Client: The target is ribonuclease VapC19, from the Terrabacteria group: MKLIDTTIAVDHLRGEPAAAVLLAELINNGEEIAASELVRFELLAGVRESELAALEAFFSAVVWTLVTEDIARIGGRLARRYRSSHRGIDDVDYLIAATAIVVDADLLTTNVRHFPMFPDLQPPY

The starting binder is a nanobody: QLQLVESGGGLVQAGGSMRLSCAASRNVRIDAMGWHRQAPGKQRELVAKIVLGLIIYADSVKGRFTISRDNTKNTVYLQMNSLKVEDTAVYYCAALVMEQMRRYWGQGTQVTVSS

The predicted pose of the binder on its target:
Amino acid sequence: MKLIDTTIAVDHLRGEPAAAVLLAELINNGEEIAASELVRFELLAGVRESELAALEAFFSAVVWTLVTEDIARIGGRLARRYRSSHRGIDDVDYLIAATAIVVDADLLTTNVRHFPMFPDLQPPY
Amino acid sequence: QLQLVESGGGLVQAGGSMRLSCAASRNVRIDAMGWHRQAPGKQRELVAKIVLGLIIYADSVKGRFTISRDNTKNTVYLQMNSLKVEDTAVYYCAALVMEQMRRYWGQGTQVTVSS
């Protein structure tokens, strides 16, 4: 299972070839593509009217994860651990990291500096 | 690299108890350790894990299973009580090393609960 964040989803919607290749390869290999409902919120908040149909089609291909109590508790502990040494990380990033840990997914993001709890994390493209 | 060695599986009667253990082969910082299981014809599912000092249980095992960890031995335990036939599965130890962005899996141990 792969967990994508908003950066991967936006690149796909913008027509970035590397994002399309990544998602196609995951699908062809039978990998589940998951995302937090927080990513759905961010995408809907930023989408243009002309993109809405493509966005809804994209949503149908993703396994959506709820922000559960366990995810919130782990996300809060991550924030307490990294907040003082790593400024500028949003609460959503901590919750996405917690989601990857709770659901045992591999995180895919181009914004790796926002995930200091995963120091060896590299962008997929 | 890190190896996980499970022990303690086998055959048990319904209502019985069993304890699984899993030891890590290296003294590295392991940020999460726990257990997953896979029953025949089903997908692998979480049973229990310890993540950053927090314990997570699947709903189906709450109150019956207890996970614990001995950090001095890099060993995680699963105490399984009040076992049911539906607990029959291959149980896999899992570890997360966040520094490496790596999940490690044991080879699995069969637990069979007979009625």

Where does it sit?

Consultant: It covers a helical face, including target D70, I74, R77, I101 and V102, and extends over target D104 to D106 and the M117 to L121 loop. The site mixes hydrophobic patches with charged residues. Numbering is sequential along each chain, with no antibody scheme. Every structure and binding effect here is computed rather than measured.

Client: In CDR3, binder R103 packs against target D104 and A105, forms salt bridges with D104 and D106, and hydrogen-bonds to the A100 and A105 backbones. What's the likely effect of R103H?

Consultant: Likely no real change, so the parent sequence, our best design so far, stays. Histidine keeps the packing and the bond to target A105 but loses both salt bridges, suggesting they are dispensable.

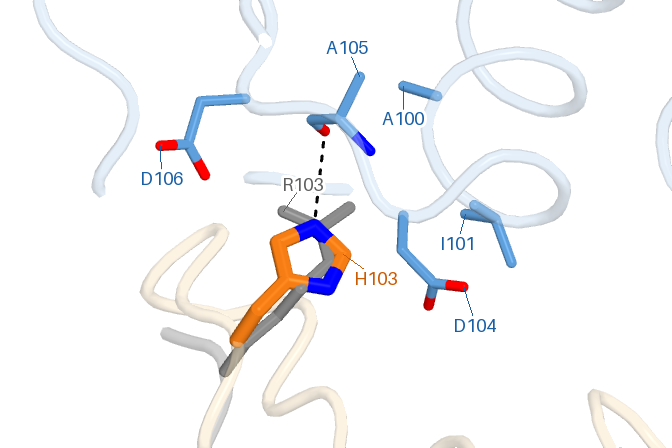
R103H near target D104, A105 and D106, with the old side chain gray, the new one orange and target residues blue. The close-ups each come from a single predicted structure, whose polar contacts are dashed; the discussion ignores those that don't recur across predictions.

Client: Binder D31 in CDR1 only grazes target R81. What is the net effect of the D31N swap?

Consultant: A large predicted loss in binding, with no reliable placement of the nanobody. Asparagine is similar in size but neutral, so the negative charge may matter near target R81, which also has binder R29 close by.

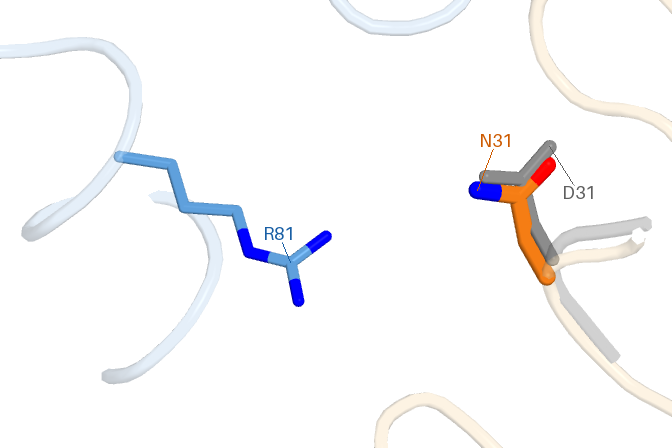
D31N beside target R81.

Client: Does R103K, at the arginine bridging target D104 and D106, reduce the binder's hold?

Consultant: Yes, the predicted hold is greatly reduced, and no dependable pose emerges. Lysine keeps the charge but lacks arginine's flat guanidinium group, so charge alone appears insufficient.

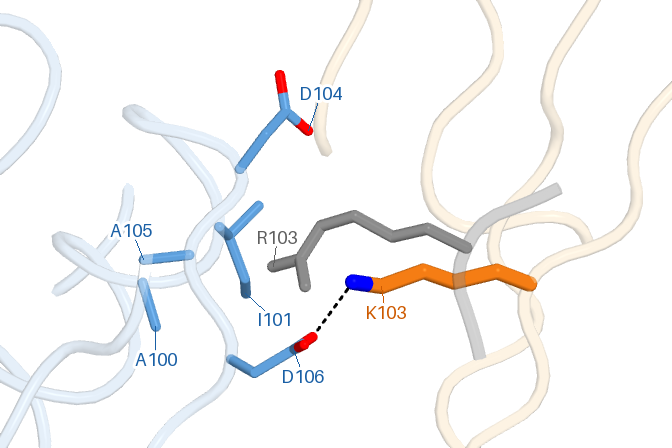
R103K with target A100, D104, A105 and D106.

Client: Binder E99 in CDR3 rests on target P119. Describe how the E99R variant binds compared with the parent sequence.

Consultant: It is predicted to bind more tightly and becomes the parent sequence. Arginine keeps target P119 and adds packing, a salt bridge and a backbone-to-backbone hydrogen bond with D120. Binder M98 also gains target I101, while binder I56 loses target I74. Replacing a negative charge with a positive one beside an aspartate plausibly explains the gain.

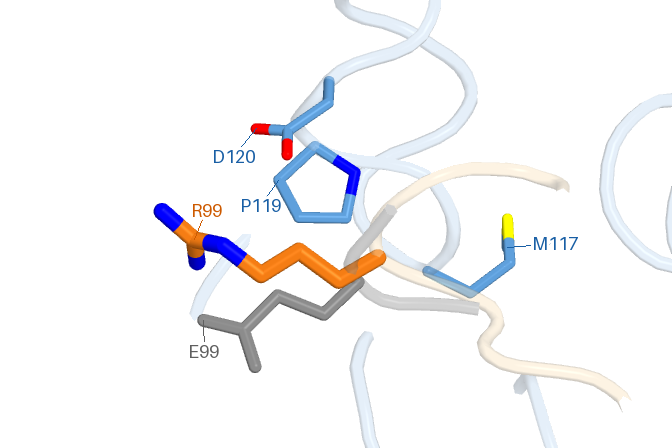
E99R with target M117, P119 and D120.

Client: Binder K49 in CDR2 hydrogen-bonds to the backbones of target I101 and V102 and pairs with D104. Classify binding after K49L as increased, decreased or unchanged.

Consultant: Sharply decreased in the prediction, with no trustworthy pose. Leucine can supply neither the hydrogen bonds nor the charge, which probably leaves the target's carbonyls and carboxylate short of a partner.

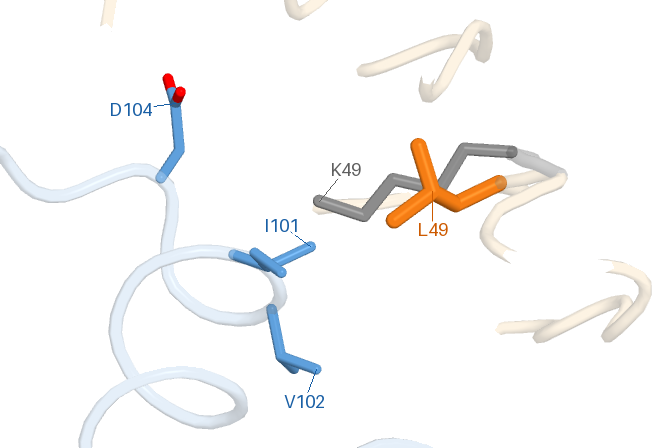
K49L with target I101, V102 and D104.

Client: Binder L54 in CDR2 lies against target R73, I74 and R77. Does the L54Y variant bind less well than the parent sequence?

Consultant: No, it is predicted to bind better, and L54Y joins E99R in the parent sequence. Tyrosine keeps those contacts and reaches target D70 with packing and a hydrogen bond. A broad ring with a polar tip seems to suit this partly charged helix, even though binder L52 loses its backbone bond to target R77.

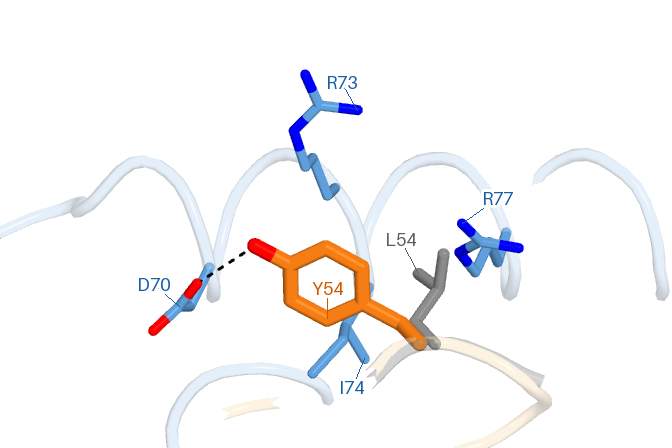
L54Y with target D70, R73, I74 and R77.

Client: Binder Y54 now spans target D70, R73, I74 and R77. What's the likely effect of Y54S?

Consultant: Likely a large loss in binding. Serine hydrogen-bonds to target R77 but gives up the packing and the D70 bond. It is probably too small to cover the helix.

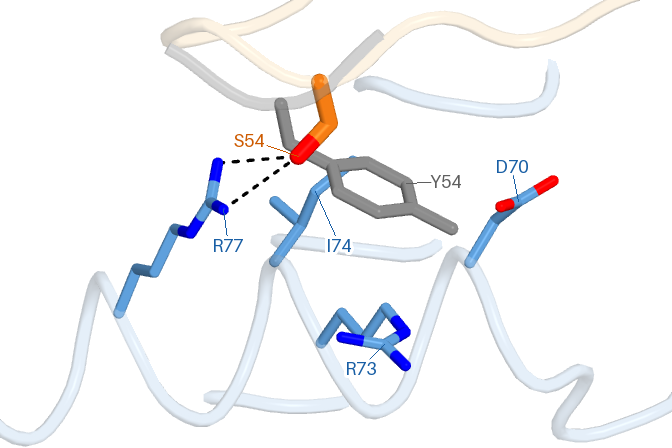
Y54S with target D70, R73, I74 and R77.

Client: Binder I56, also in CDR2, leans on target D70. What is the net effect of I56R?

Consultant: A steep loss in computed binding. Arginine beside an aspartate looks attractive, but there is no reliable pose to show such a pairing. The spot may favor a compact hydrophobic side chain.

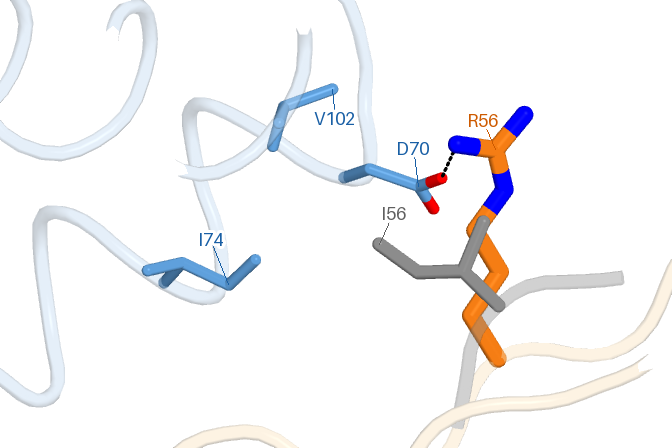
I56R with target D70, I74 and V102.

Client: Binder K49 bonds to the target I101 and V102 backbones, rests on V102 and pairs with D104. Does K49Y reduce the hold?

Consultant: Yes, the modelled hold is far weaker. Tyrosine finds no stable target contact. Among other shifts, binder V51 loses target I101, and binder R103 trades its backbone partners, target A100 and A105, for I101. Together with K49L, this suggests lysine's charged tip anchors the region.

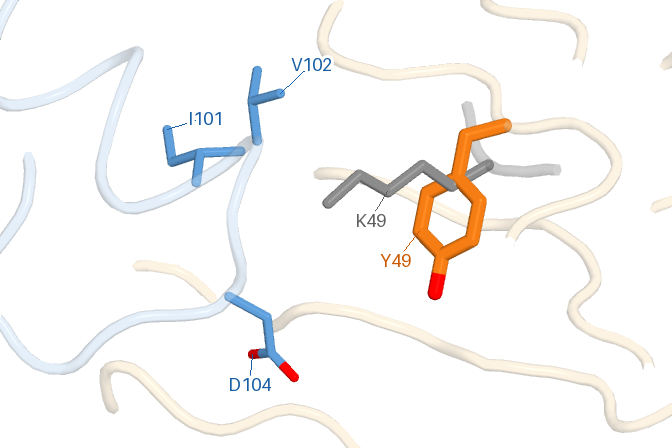
K49Y with target I101, V102 and D104.

Client: Binder M98 in CDR3 nestles against target I101, M117 and F118. Describe how the M98V variant compares with the parent sequence.

Consultant: It is expected to bind much more weakly, and its placement is uncertain. Short, branched valine probably cannot reach across this hydrophobic patch as flexible methionine does.

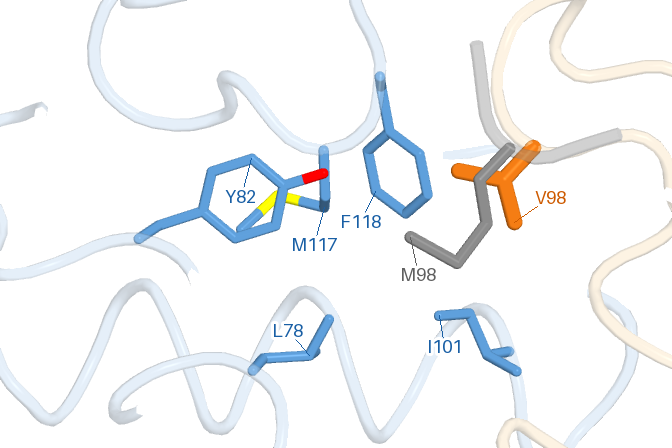
M98V with target L78, Y82, I101, M117 and F118.

Client: Binder R103 still bridges target D104 and D106 and bonds to A100 and A105. How would you classify R103K now that the parent sequence carries R99 and Y54?

Consultant: Predicted binding is again greatly decreased. Lysine retains only a salt bridge to target D104. The packing and backbone bonds disappear, supporting the idea that shape matters more than charge here.

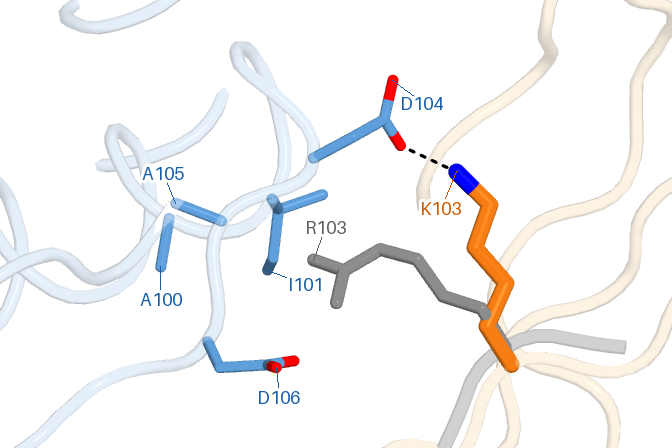
R103K with target A100, I101, D104, A105 and D106.

Client: With that same arginine and its contacts replaced, does the R103S variant bind less well?

Consultant: Yes, less well by prediction. Serine hydrogen-bonds to target D104, and binder M101 picks up target A100. That apparently fails to make up for the lost packing against target D104 and A105.

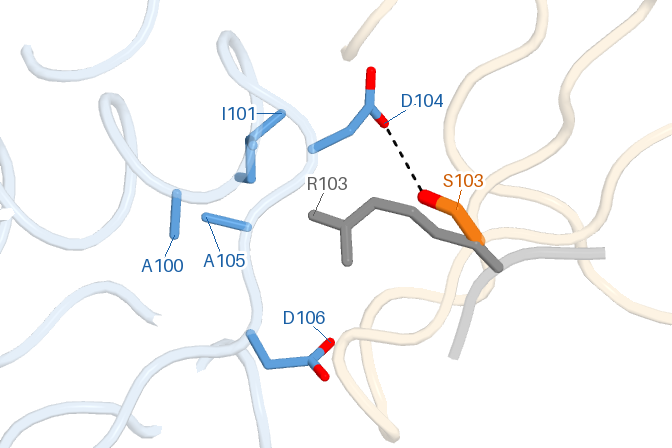
R103S with target A100, D104, A105 and D106.

Client: What's the likely effect of R103Y, putting a ring where arginine lies on target D104 and A105?

Consultant: Likely a loss in binding. Tyrosine packs against target D104 and hydrogen-bonds to the I101 backbone, but misses A105. Its hydroxyl may hold the ring in a less useful position.

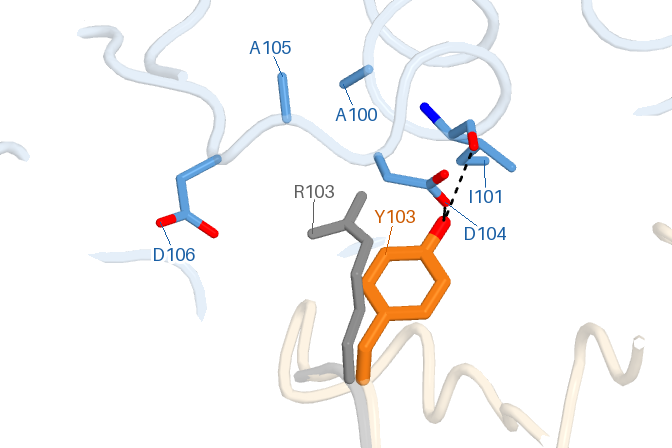
R103Y with target I101, D104 and A105.

Client: In the current model, binder R99 touches target P119 and shares a backbone hydrogen bond with D120. What is the net effect of R99Y?

Consultant: A large net loss in predicted binding. Tyrosine keeps target P119 but loses the D120 bond, and binder M98 slips off target I101. With glutamate also poorer here, a positive side chain seems to suit this loop.

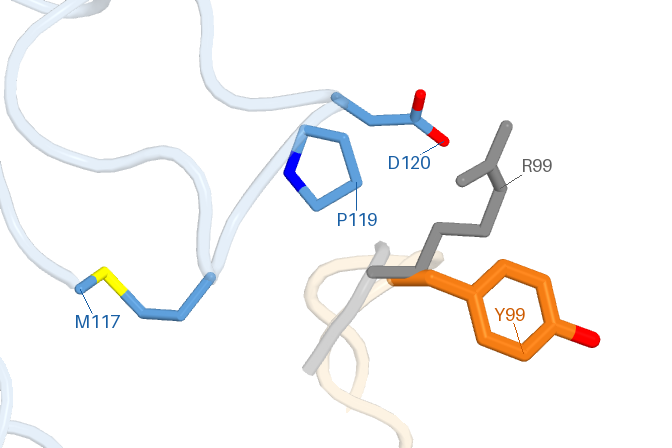
R99Y with target M117, P119 and D120.

Client: Binder R103 has its packing, backbone bonds and salt bridges around target D104. Does R103F reduce the hold?

Consultant: No, the predicted hold becomes firmer, and R103F enters the parent sequence. Phenylalanine lies on target D104 and A105 without any polar bond. Arginine and histidine also cover both residues, unlike lysine, serine and tyrosine, so a flat group seated across the pair may be what counts. Binder M101 gains target A100, but it does so with serine and tyrosine too, so that alone cannot explain the gain.

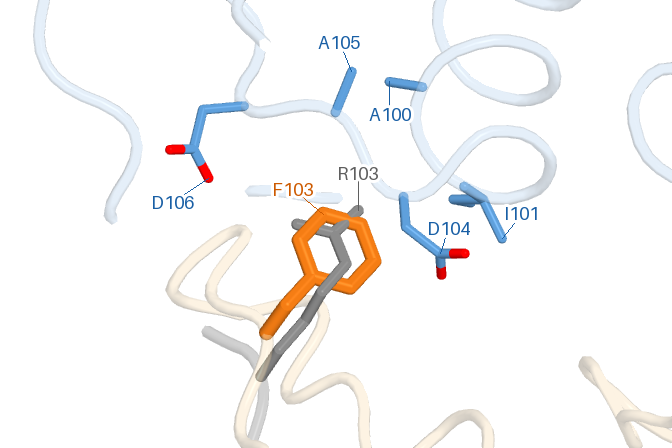
R103F with target A100, D104, A105 and D106.

Client: Binder F103 now covers target D104 and A105. Classify the effect of F103M.

Consultant: Computed binding is strongly decreased. Methionine merely brushes target D104, suggesting that hydrophobicity without a flat face is insufficient.

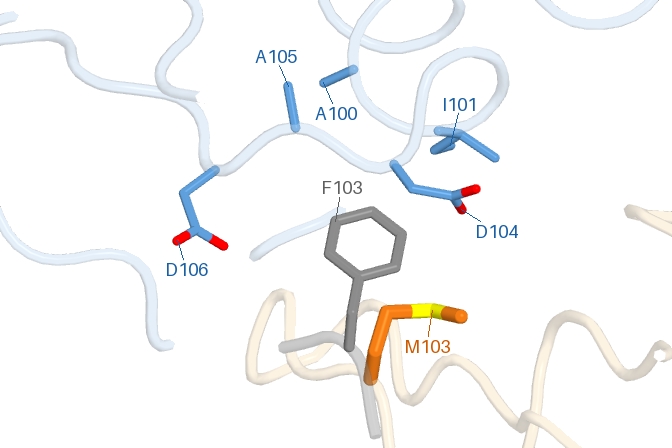
F103M with target D104 and A105.

Client: Binder L96 in CDR3 presses on target I101. Does the L96V variant bind less well than the parent sequence?

Consultant: Yes, it is predicted to bind far less well. Valine loses target I101 and only skims D104. Being one carbon shorter, it probably lacks the reach.

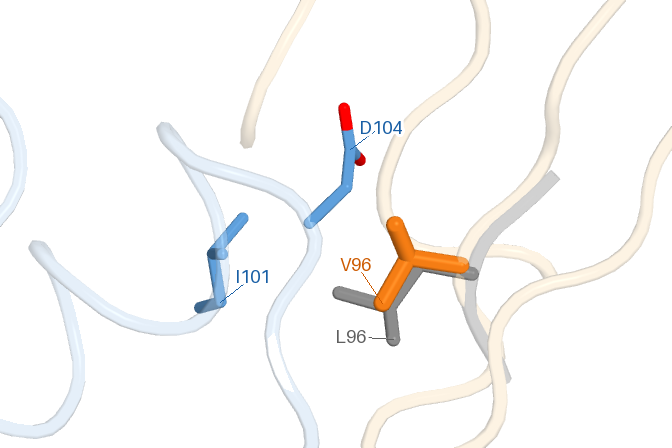
L96V with target I101 and D104.

Client: Which design is best overall?

Consultant: The variant carrying E99R, L54Y and R103F. It is predicted to bind far better than the start, with a confidently modelled interface.

Its sequence is: QLQLVESGGGLVQAGGSMRLSCAASRNVRIDAMGWHRQAPGKQRELVAKIVLGYIIYADSVKGRFTISRDNTKNTVYLQMNSLKVEDTAVYYCAALVMRQMRFYWGQGTQVTVSS

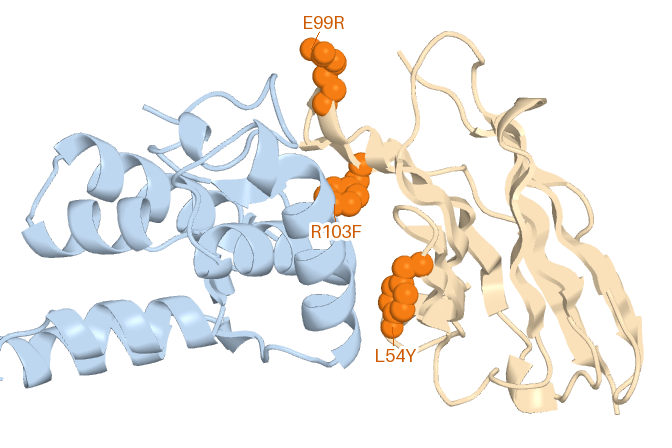
The final complex, with the target pale blue, the binder pale orange, and the side chains changed by L54Y, E99R and R103F as orange spheres.

Client: What does this target want from a binder?

Consultant: In CDR2, the predictions favor lysine at 49, meeting target D104 and the I101 and V102 backbones. They favor tyrosine at 54 along the target helix from D70 to R77, with isoleucine at 56 beside it.

In CDR3, they favor hydrophobic side chains with enough reach: binder L96 on target I101, and binder M98 across target I101, M117 and F118. Arginine at 99 suits target D120. Position 103 does best with a flat group covering target D104 and A105, preferably phenylalanine.

They argue against shortening binder positions 54, 96 or 98, replacing binder K49 or R99 with uncharged bulk, and neutralizing binder D31 despite its slight contact. They also caution against choosing a positive charge just because a target aspartate is near, since arginine at 56 and lysine at 103 both sharply weaken predicted binding.